# Substitutions in a nanobody designed against a C40 peptidase

The target is a C40 family peptidase from Bacillota.

Target sequence: MGVPYVWGGTAPDGWDCSGYTQYVMKENGITIPRTAVEQYNTGTAVNKTDLKAGDLVFFTTYKPGASHVGFYMGDGKFIHASSAAKEVTINSLSEDYYTQHYIGARRYIQ

Starting nanobody, numbered sequentially along its chain: QVQLVESGGGLVQPGRSLRLSCAASGYILFIAFTAWYRQAPGKQRELVASINLYDITTYADSVKGRFTISRDNGKNTVYLQMNSLKPEDTAVYYCNVRRDEYWGQGTQVTVSS

Structure prediction before any mutation:
């Protein structure tokens, strides 16, 4: 059994990827929508070449459209909550899976 | 558990520079509001600089233009570049994450003519 991961002072049990992004944004004073689809539709679009740390990166996974989201960290990496793994983890945008499933990025400033 | 380790302090002459580092383990600094505080002997701890996940920064008026806070997410480290140091900058400098929740041990900066 692994030690429960505590990030940003804990994400409550049961949060999915977009609940994690909403929580992190709230801790930084920024209100964003609850679902990945709404987060994708509300933020300012950012080209992959213009990514900056704090941008939300979106993927198509188990259903069409924006079904997964994380935070770009710089250096081609992003942090995200995996509900399947029940963990917050860091992956690279260059991994085959995430390269193939990437759909865009959004920036929330303020 | 979460650990914050400050380093880079020392004794320097006025006008010189120092770069402080705050390395974190057990916590990803990128997602948190992170700040440097300082406390001189007999004085209250004061905020020096802060940075959020978008690299939006704030500075105390007394350090604006001389100090720069920055972050290296790959190293999970936050820095404070201190230029044009003055004797009144003498203090123990602390790294703080999530305001009051996590603190480092502090690193001494002494600016003496």
């Amino acid at each position: 059994m692994g030690v429960p991961y505590v990030w940003g002072g804990t994400a409550p049990d049961g949060w999915d990827c977009s609940g994690y992004t909403q929580y992190v944004m709230k801790e930084n004073g920024i209100t964003i929508p609850r679902t990945a689809v709404e987060q994708y539709n509300t933020g300012t679009a950012v080209n992959k070449t213009d990514l900056k740390a704090g941008d939300l990166v979106f993927f198509t996974t188990y259903k069409p459209g924006a079904s997964h989201v994380g935070f770009y960290m710089g250096d081609g990496k992003f942090i995200h909550a995996s509900s399947a793994a029940k963990e917050v983890t860091i992956n690279s945008l260059s991994e085959d899976y995430y390269t193939q499933h990437y759909i865009g990025a959004r920036r929330y400033i303020q | 558990q979460v650990q914050l380790v400050e380093s880079g302090g020392g004794l320097v002459q006025p006008g010189r520079s120092l770069r402080l580092s705050c390395a974190a383990s057990g916590y990803i600094l990128f997602i948190a509001f992170t700040a440097w505080y300082r406390q001189a002997p007999g004085k209250q701890r004061e905020l020096v600089a802060s940075i959020n996940l978008y690299d939006i920064t704030t500075y105390a008026d007394s350090v604006k233009g001389r100090f720069t806070i920055s972050r290296d997410n790959g190293k999970n480290t936050v820095y404070l570049q201190m230029n044009s140091l003055k004797p009144e900058d003498t203090a123990v400098y602390y790294c703080n994450v999530r305001r009051d929740e996590y603190w480092g041990q502090g690193t001494q900066v002494t600016v003496s003519s």

All structures and outcomes here are computed rather than measured, with each effect on binding judged by how a structure prediction model scores the interface.

## 1. I31L+L53Q

The starting design is the first baseline. Its I31, in CDR1, rests against target W7, V24 and I79 and makes a backbone hydrogen bond to N28. Binder L53, in CDR2, contacts target N28 and F71.

The mutant is far inferior by the score and cannot be placed reliably on the target. Polar glutamine may suit F71 poorly, but the reshaped side chain at 31 could also be responsible.

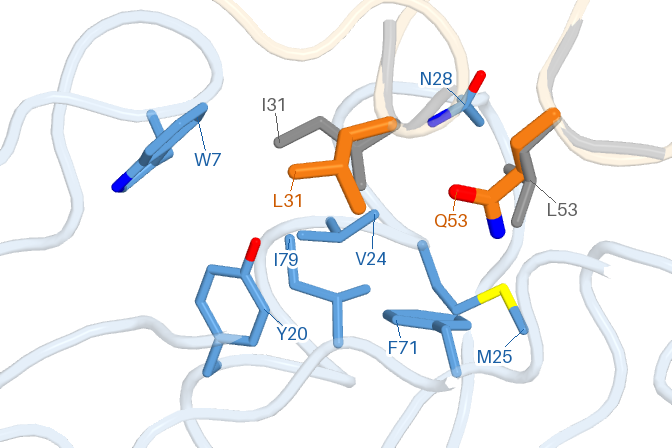
I31L+L53Q overlaid on the baseline pose near target W7, V24, N28, F71 and I79, with old side chains gray, new ones orange and target residues blue. In every panel, a dashed line is a polar contact in that particular model; a bond that most other predictions lack is treated as absent in the text.

## 2. I31F+R98D

Binder I31, against target W7, V24 and I79, becomes aromatic. In CDR3, R98, which only grazes target Y23 and E27, reverses its charge.

By the score this mutant is superior, and it becomes the baseline. In a shifted pose, F31 keeps the backbone bond to target N28 and covers A53, G54, F71, Y72, M73 and I79. Binder D98 hydrogen-bonds to target Y23, although it lies near the similarly charged E27. A broad ring plausibly suits this mostly hydrophobic patch, but either substitution could supply the gain.

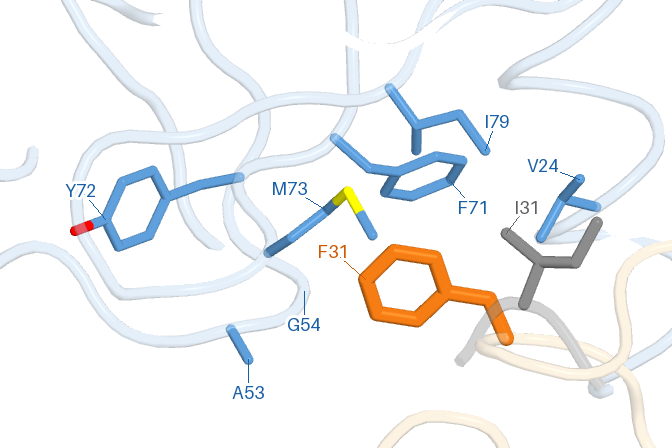
I31F among target V24, A53, G54, F71, Y72, M73 and I79.

## 3. A32V+L53Y+R99H+Y102K

Binder L53 lies against target M25 and N28, with a backbone hydrogen bond to the latter. The other sites make only light contact: A32 in CDR1 with target N28, and in CDR3, R99 with target K26 through G29 and Y102 with target Y23.

The result is far inferior by the score, with no dependable pose. Tyrosine may be too bulky at 53, though the accompanying changes obscure the cause.

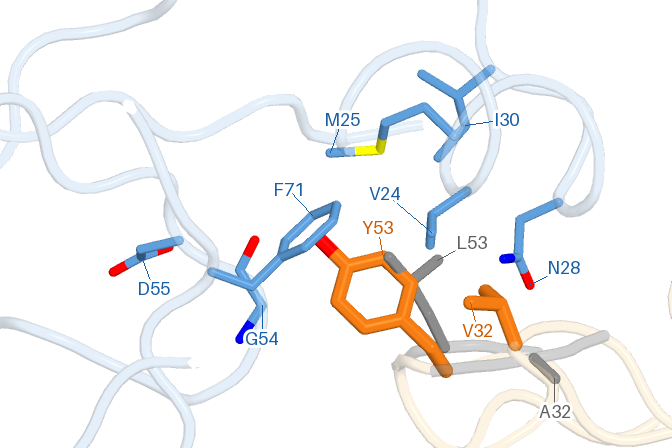
A32V+L53Y overlaid on the baseline pose beside target V24, M25, N28 and F71.

## 4. G26D+F30V+Y54L+I56K

In CDR1, G26 brushes target V3, and F30 contacts target M73. In CDR2, Y54 meets target I30 and G54 and hydrogen-bonds to the Y108 backbone, while I56 has no consistent partner.

This combination proves superior by the score and is carried forward. Binder V30 reaches target M73 and I79, and both L54 and L53 now contact target I109. Binder D26 stays peripheral and K56 makes no steady contact. The smaller hydrophobic side chains may fit well enough to offset the lost hydrogen bond, although no substitution is tested alone.

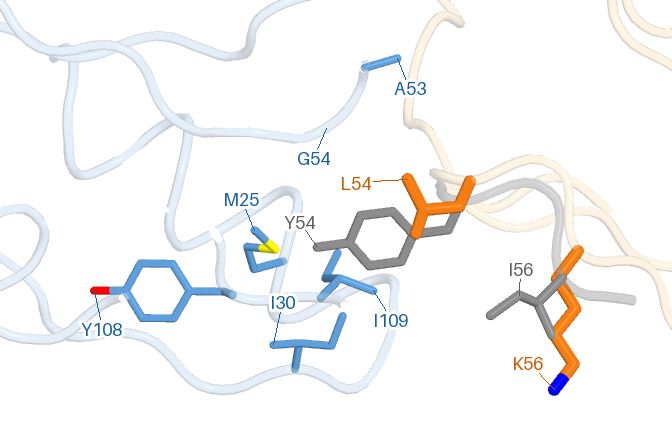
Y54L+I56K with target I30, G54, Y108 and I109.

## 5. Y27I+F33P

Both sites are in CDR1, where Y27 leans on target V3 and F33 skims target E27 and N28.

By the score, the pair is far inferior to the baseline, and its placement is uncertain. Losing the ring at 27 could cost packing, or proline could restrict the loop's shape; this mutant cannot distinguish the two.

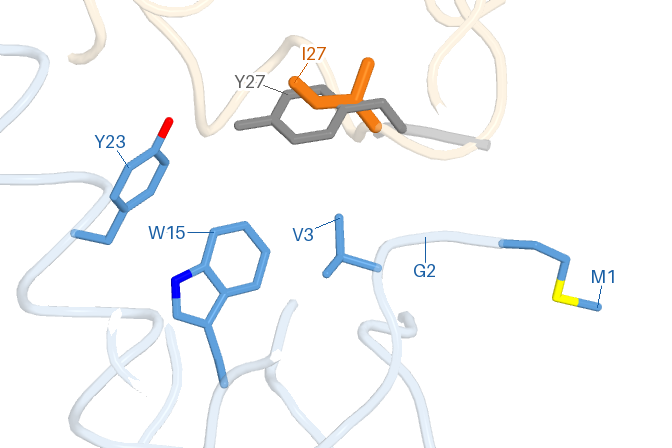
Y27I overlaid on the baseline pose near target M1, G2, V3 and W15.

## 6. F31H+F33V

Binder F31 covers the target patch around F71, M73 and I79, whereas F33 only brushes target E27 and N28.

The mutant comes out far inferior by the score, without a trustworthy pose. Histidine retains a ring, but burying its polar nitrogens is costly without hydrogen-bond partners. That makes F31H the likelier cause, though F33V may contribute.

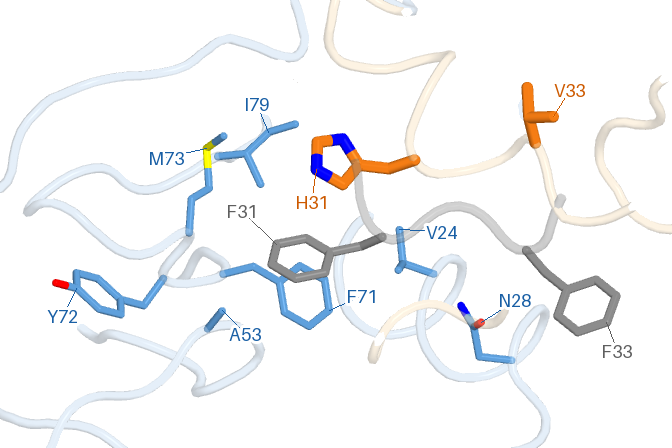
F31H+F33V overlaid on the baseline pose near target N28, F71, M73 and I79.

## 7. V30I+Y102I

Binder V30 sits against target M73 and I79, and Y102 in CDR3 has marginal contact with target P12.

This pair is far inferior by the score, and no reliable complex emerges. The contacts offer little explanation: isoleucine adds just one carbon, and earlier baselines accommodate the larger phenylalanine at 30.

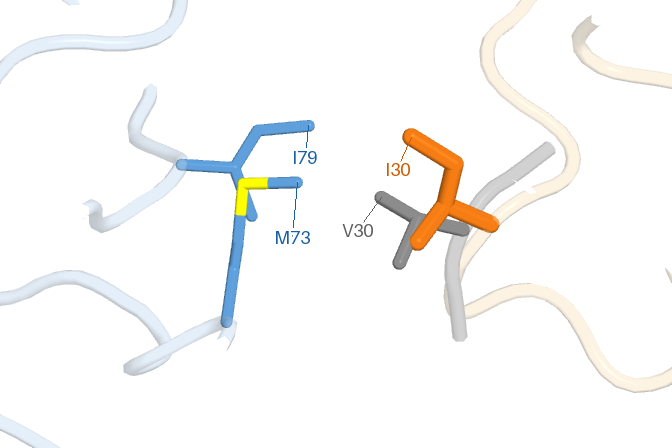
V30I beside target M73 and I79.

## 8. F31I+F33L+N52L+D98R

Two substitutions restore starting residues, replacing F31 on the target's F71 patch and D98, which hydrogen-bonds to target Y23. Binder F33 lightly touches target E27 and N28, and N52 in CDR2 grazes target N28.

The score rates the mutant far inferior, and its pose is unresolved. Undoing the pair gained in mutant 2 probably hurts, but the two new leucines may matter too.

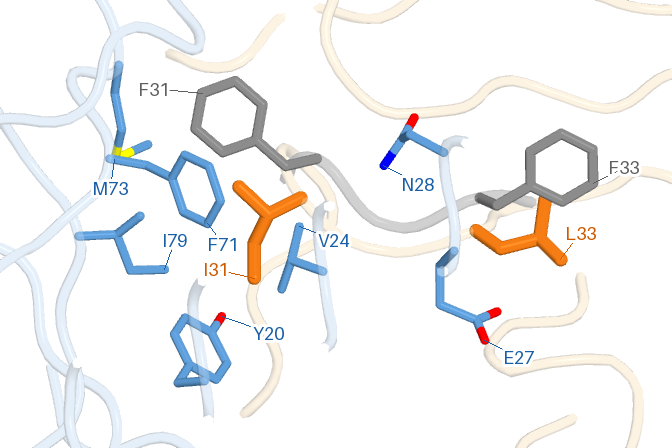
F31I+F33L near target E27, N28, F71, M73 and I79.

## 9. I28F+L53P+L54F+D98S

Binder I28, in CDR1, contacts target I79. L53 and L54 share target I109, with L53 also engaging target M25 and N28. Binder D98 lies against target Y23 and E27.

Far inferior by the score, this mutant has no convincing placement. Proline lacks an amide hydrogen and constrains the chain, so it could disturb the backbone bond between position 53 and target N28. The added phenylalanines might also crowd the interface.

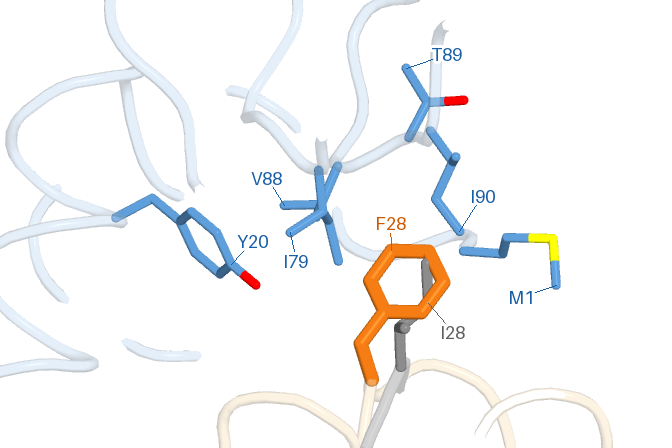
I28F with target M1, Y20, I79, V88 and I90.

## 10. I28L+E101D

Binder I28 rests on target I79, while E101 in CDR3 just reaches target P12 and Y23. Both substitutions preserve chemical class.

The mutant is far inferior by the score and yields no dependable pose. Isoleucine's branching close to the backbone may matter, or glutamate's extra length, but the contacts do not explain so large a loss.

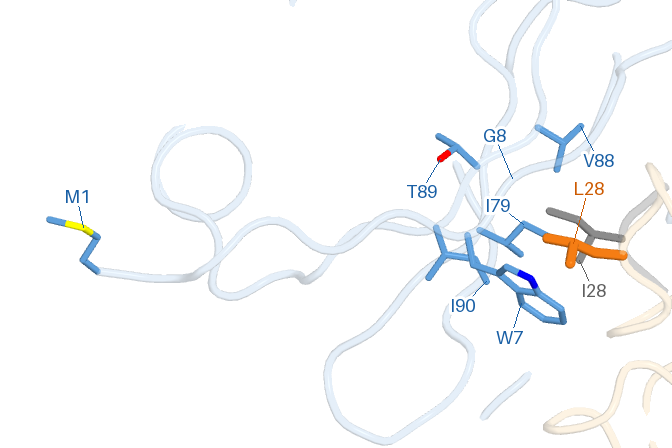
I28L near target M1, W7, I79, V88 and I90.

## 11. Y27D+I28M

These CDR1 neighbors both contact hydrophobic residues, Y27 on target V3 and I28 on target I79.

Replacing them gives a design far inferior by the score, with uncertain placement. Aspartate brings a charge to a nonpolar contact, a plausible penalty, and flexible methionine may fit less snugly than isoleucine.

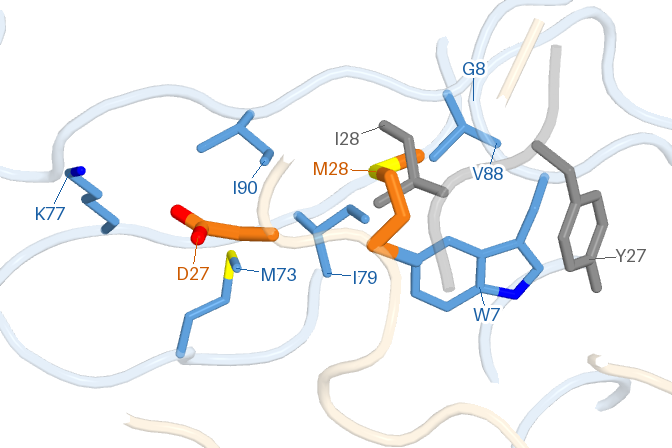
Y27D+I28M near target W7, M73, K77, I79 and I90.

## 12. F33Y+L53I+D98H+R99G

Binder F33 skims target E27 and N28, and L53 contacts target M25, N28 and I109. In CDR3, D98 hydrogen-bonds to target Y23, and R99 to the backbone of target E27.

By the score the combination is far inferior, and no pose can be trusted. Glycine removes the side chain at 99 and histidine changes the hydrogen-bonding group at 98, so weakened CDR3 contacts are one possible cause.

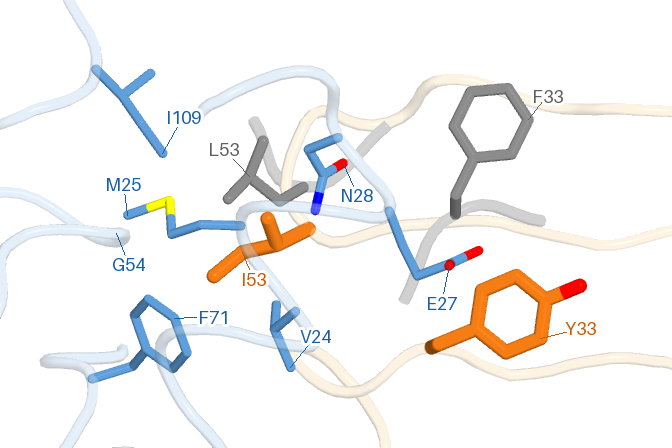
F33Y+L53I beside target M25, E27, N28, F71 and I109.

## 13. A32M+F33P

These adjacent CDR1 residues make only glancing contact, A32 with target N28 and F33 with target E27 and N28.

The mutant is superior by the score and takes over as the baseline. The pose shifts, bringing M32 against target Y23, V24 and E27, and P33 against E27 and N28 of the same helix. Binder Y27 gains target I90, R99 forms a salt bridge with target E27, and I28 leaves target I79.

Methionine probably reaches helix surface that alanine cannot, while proline may help shape the loop. F33P also appears in mutant 5, so that loss may reflect Y27I, or proline may need M32 beside it.

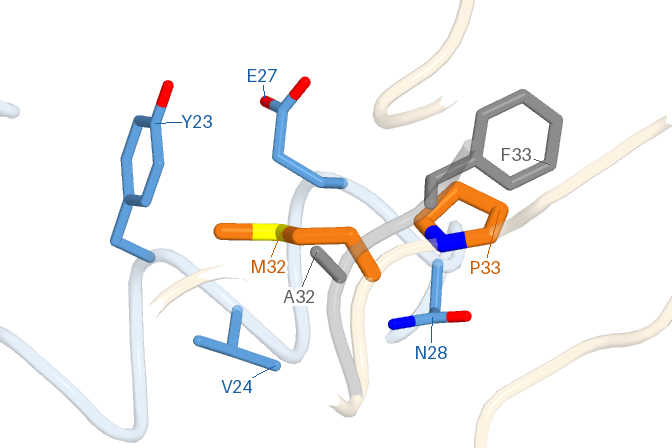
A32M+F33P with target Y23, V24, E27 and N28.

## 14. I28V+F31L

Binder I28 now contacts target V3 and W15, while F31 covers target A53, G54, F71, M73 and I79.

Shrinking both leaves the mutant inferior by the score. V28 has no consistent contact. L31 retains target F71, I79 and the backbone bond to N28, but loses A53, G54 and M73. Elsewhere, binder V30 leaves target I79 and L53 gains target G54. The smaller side chains appear to underfill their sites.

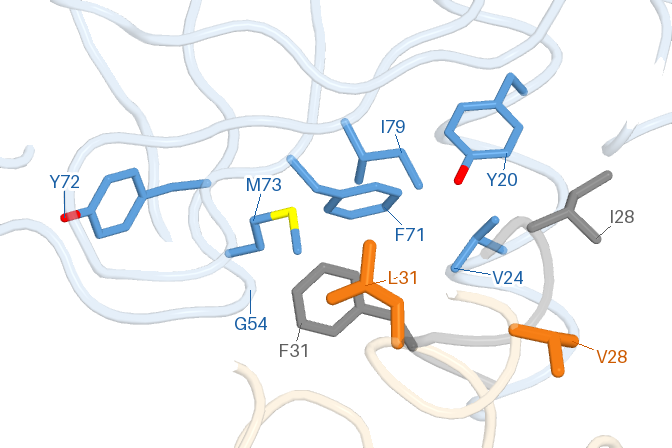
I28V+F31L near target V24, G54, F71, M73 and I79.

## 15. Y27I+I28S

In the baseline, binder Y27 lies against target M1, M73 and I90, and I28 against target V3 and W15.

This pair is far inferior by the score and cannot be positioned with confidence. Losing a ring and introducing a small polar serine probably removes too much hydrophobic surface from CDR1.

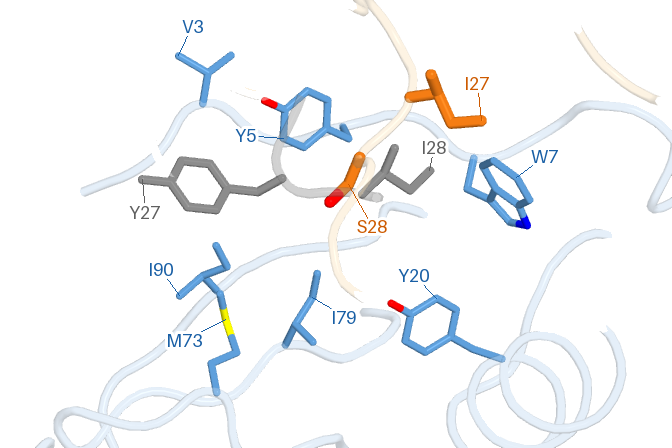
Y27I+I28S near target V3, W7, M73, I79 and I90.

## 16. F31L+L53H

Binder F31 occupies the target's F71 patch, and L53 rests on target M25 and N28. Each makes a backbone hydrogen bond to that asparagine.

The score marks the mutant as far inferior, with no reliable pose. Because F31L retains a pose in mutant 14, suspicion falls on the polar histidine at 53, although neither mutant isolates a substitution.

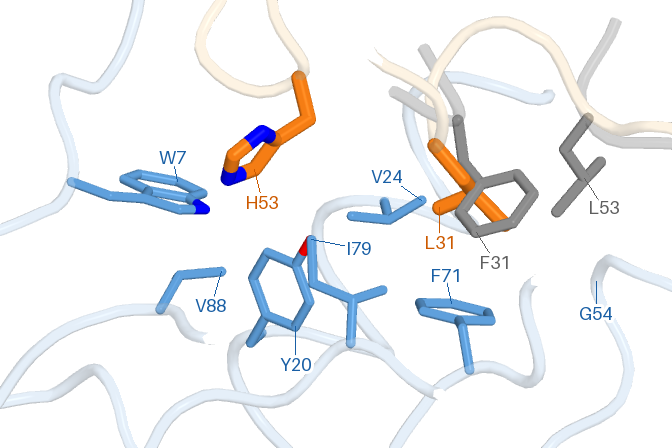
F31L+L53H near target V24, G54, F71 and I79.

## The resulting design and what the target favors

Mutant 13 is the best overall, carrying G26D+F30V+I31F+A32M+F33P+Y54L+I56K+R98D. It is far superior to the start by the score, though its interface is predicted with only moderate confidence.

Final sequence: QVQLVESGGGLVQPGRSLRLSCAASDYILVFMPTAWYRQAPGKQRELVASINLLDKTTYADSVKGRFTISRDNGKNTVYLQMNSLKPEDTAVYYCNVDRDEYWGQGTQVTVSS

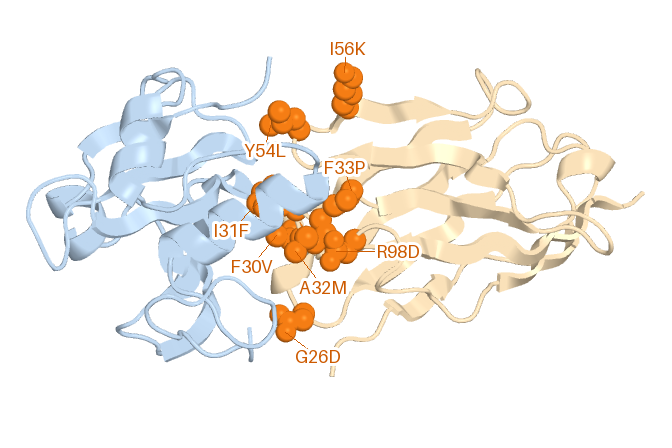
The final complex, with the target pale blue, the binder pale orange and side chains that differ from the start as orange spheres.

The predictions favor a largely hydrophobic CDR1 centered on phenylalanine at 31, which covers target A53, G54, F71, M73 and I79. Around it they favor aromatic Y27 against target M1, M73 and I90, branched I28 against target V3 and W15, and compact V30 against target I79. Binder M32 and P33 together fit the target helix running from Y23 to N28.

In CDR2 they favor leucines, at 53 against target M25 and N28 and at 54 against target G54 and I109. Binder positions 31 and 53 both make backbone hydrogen bonds to target N28, and framework N73 bonds to the backbone of target M73. In CDR3, positively charged R99 pairs with target E27. Neighboring D98 is a less certain asset, since it sits near that same negative charge.

The predictions disfavor designs with smaller or more polar residues at 27, 28 or 31, and every tested replacement of I28 or L53, even by an isomer. Each mutant combines substitutions, so these preferences are firmer for the combinations than for any single residue.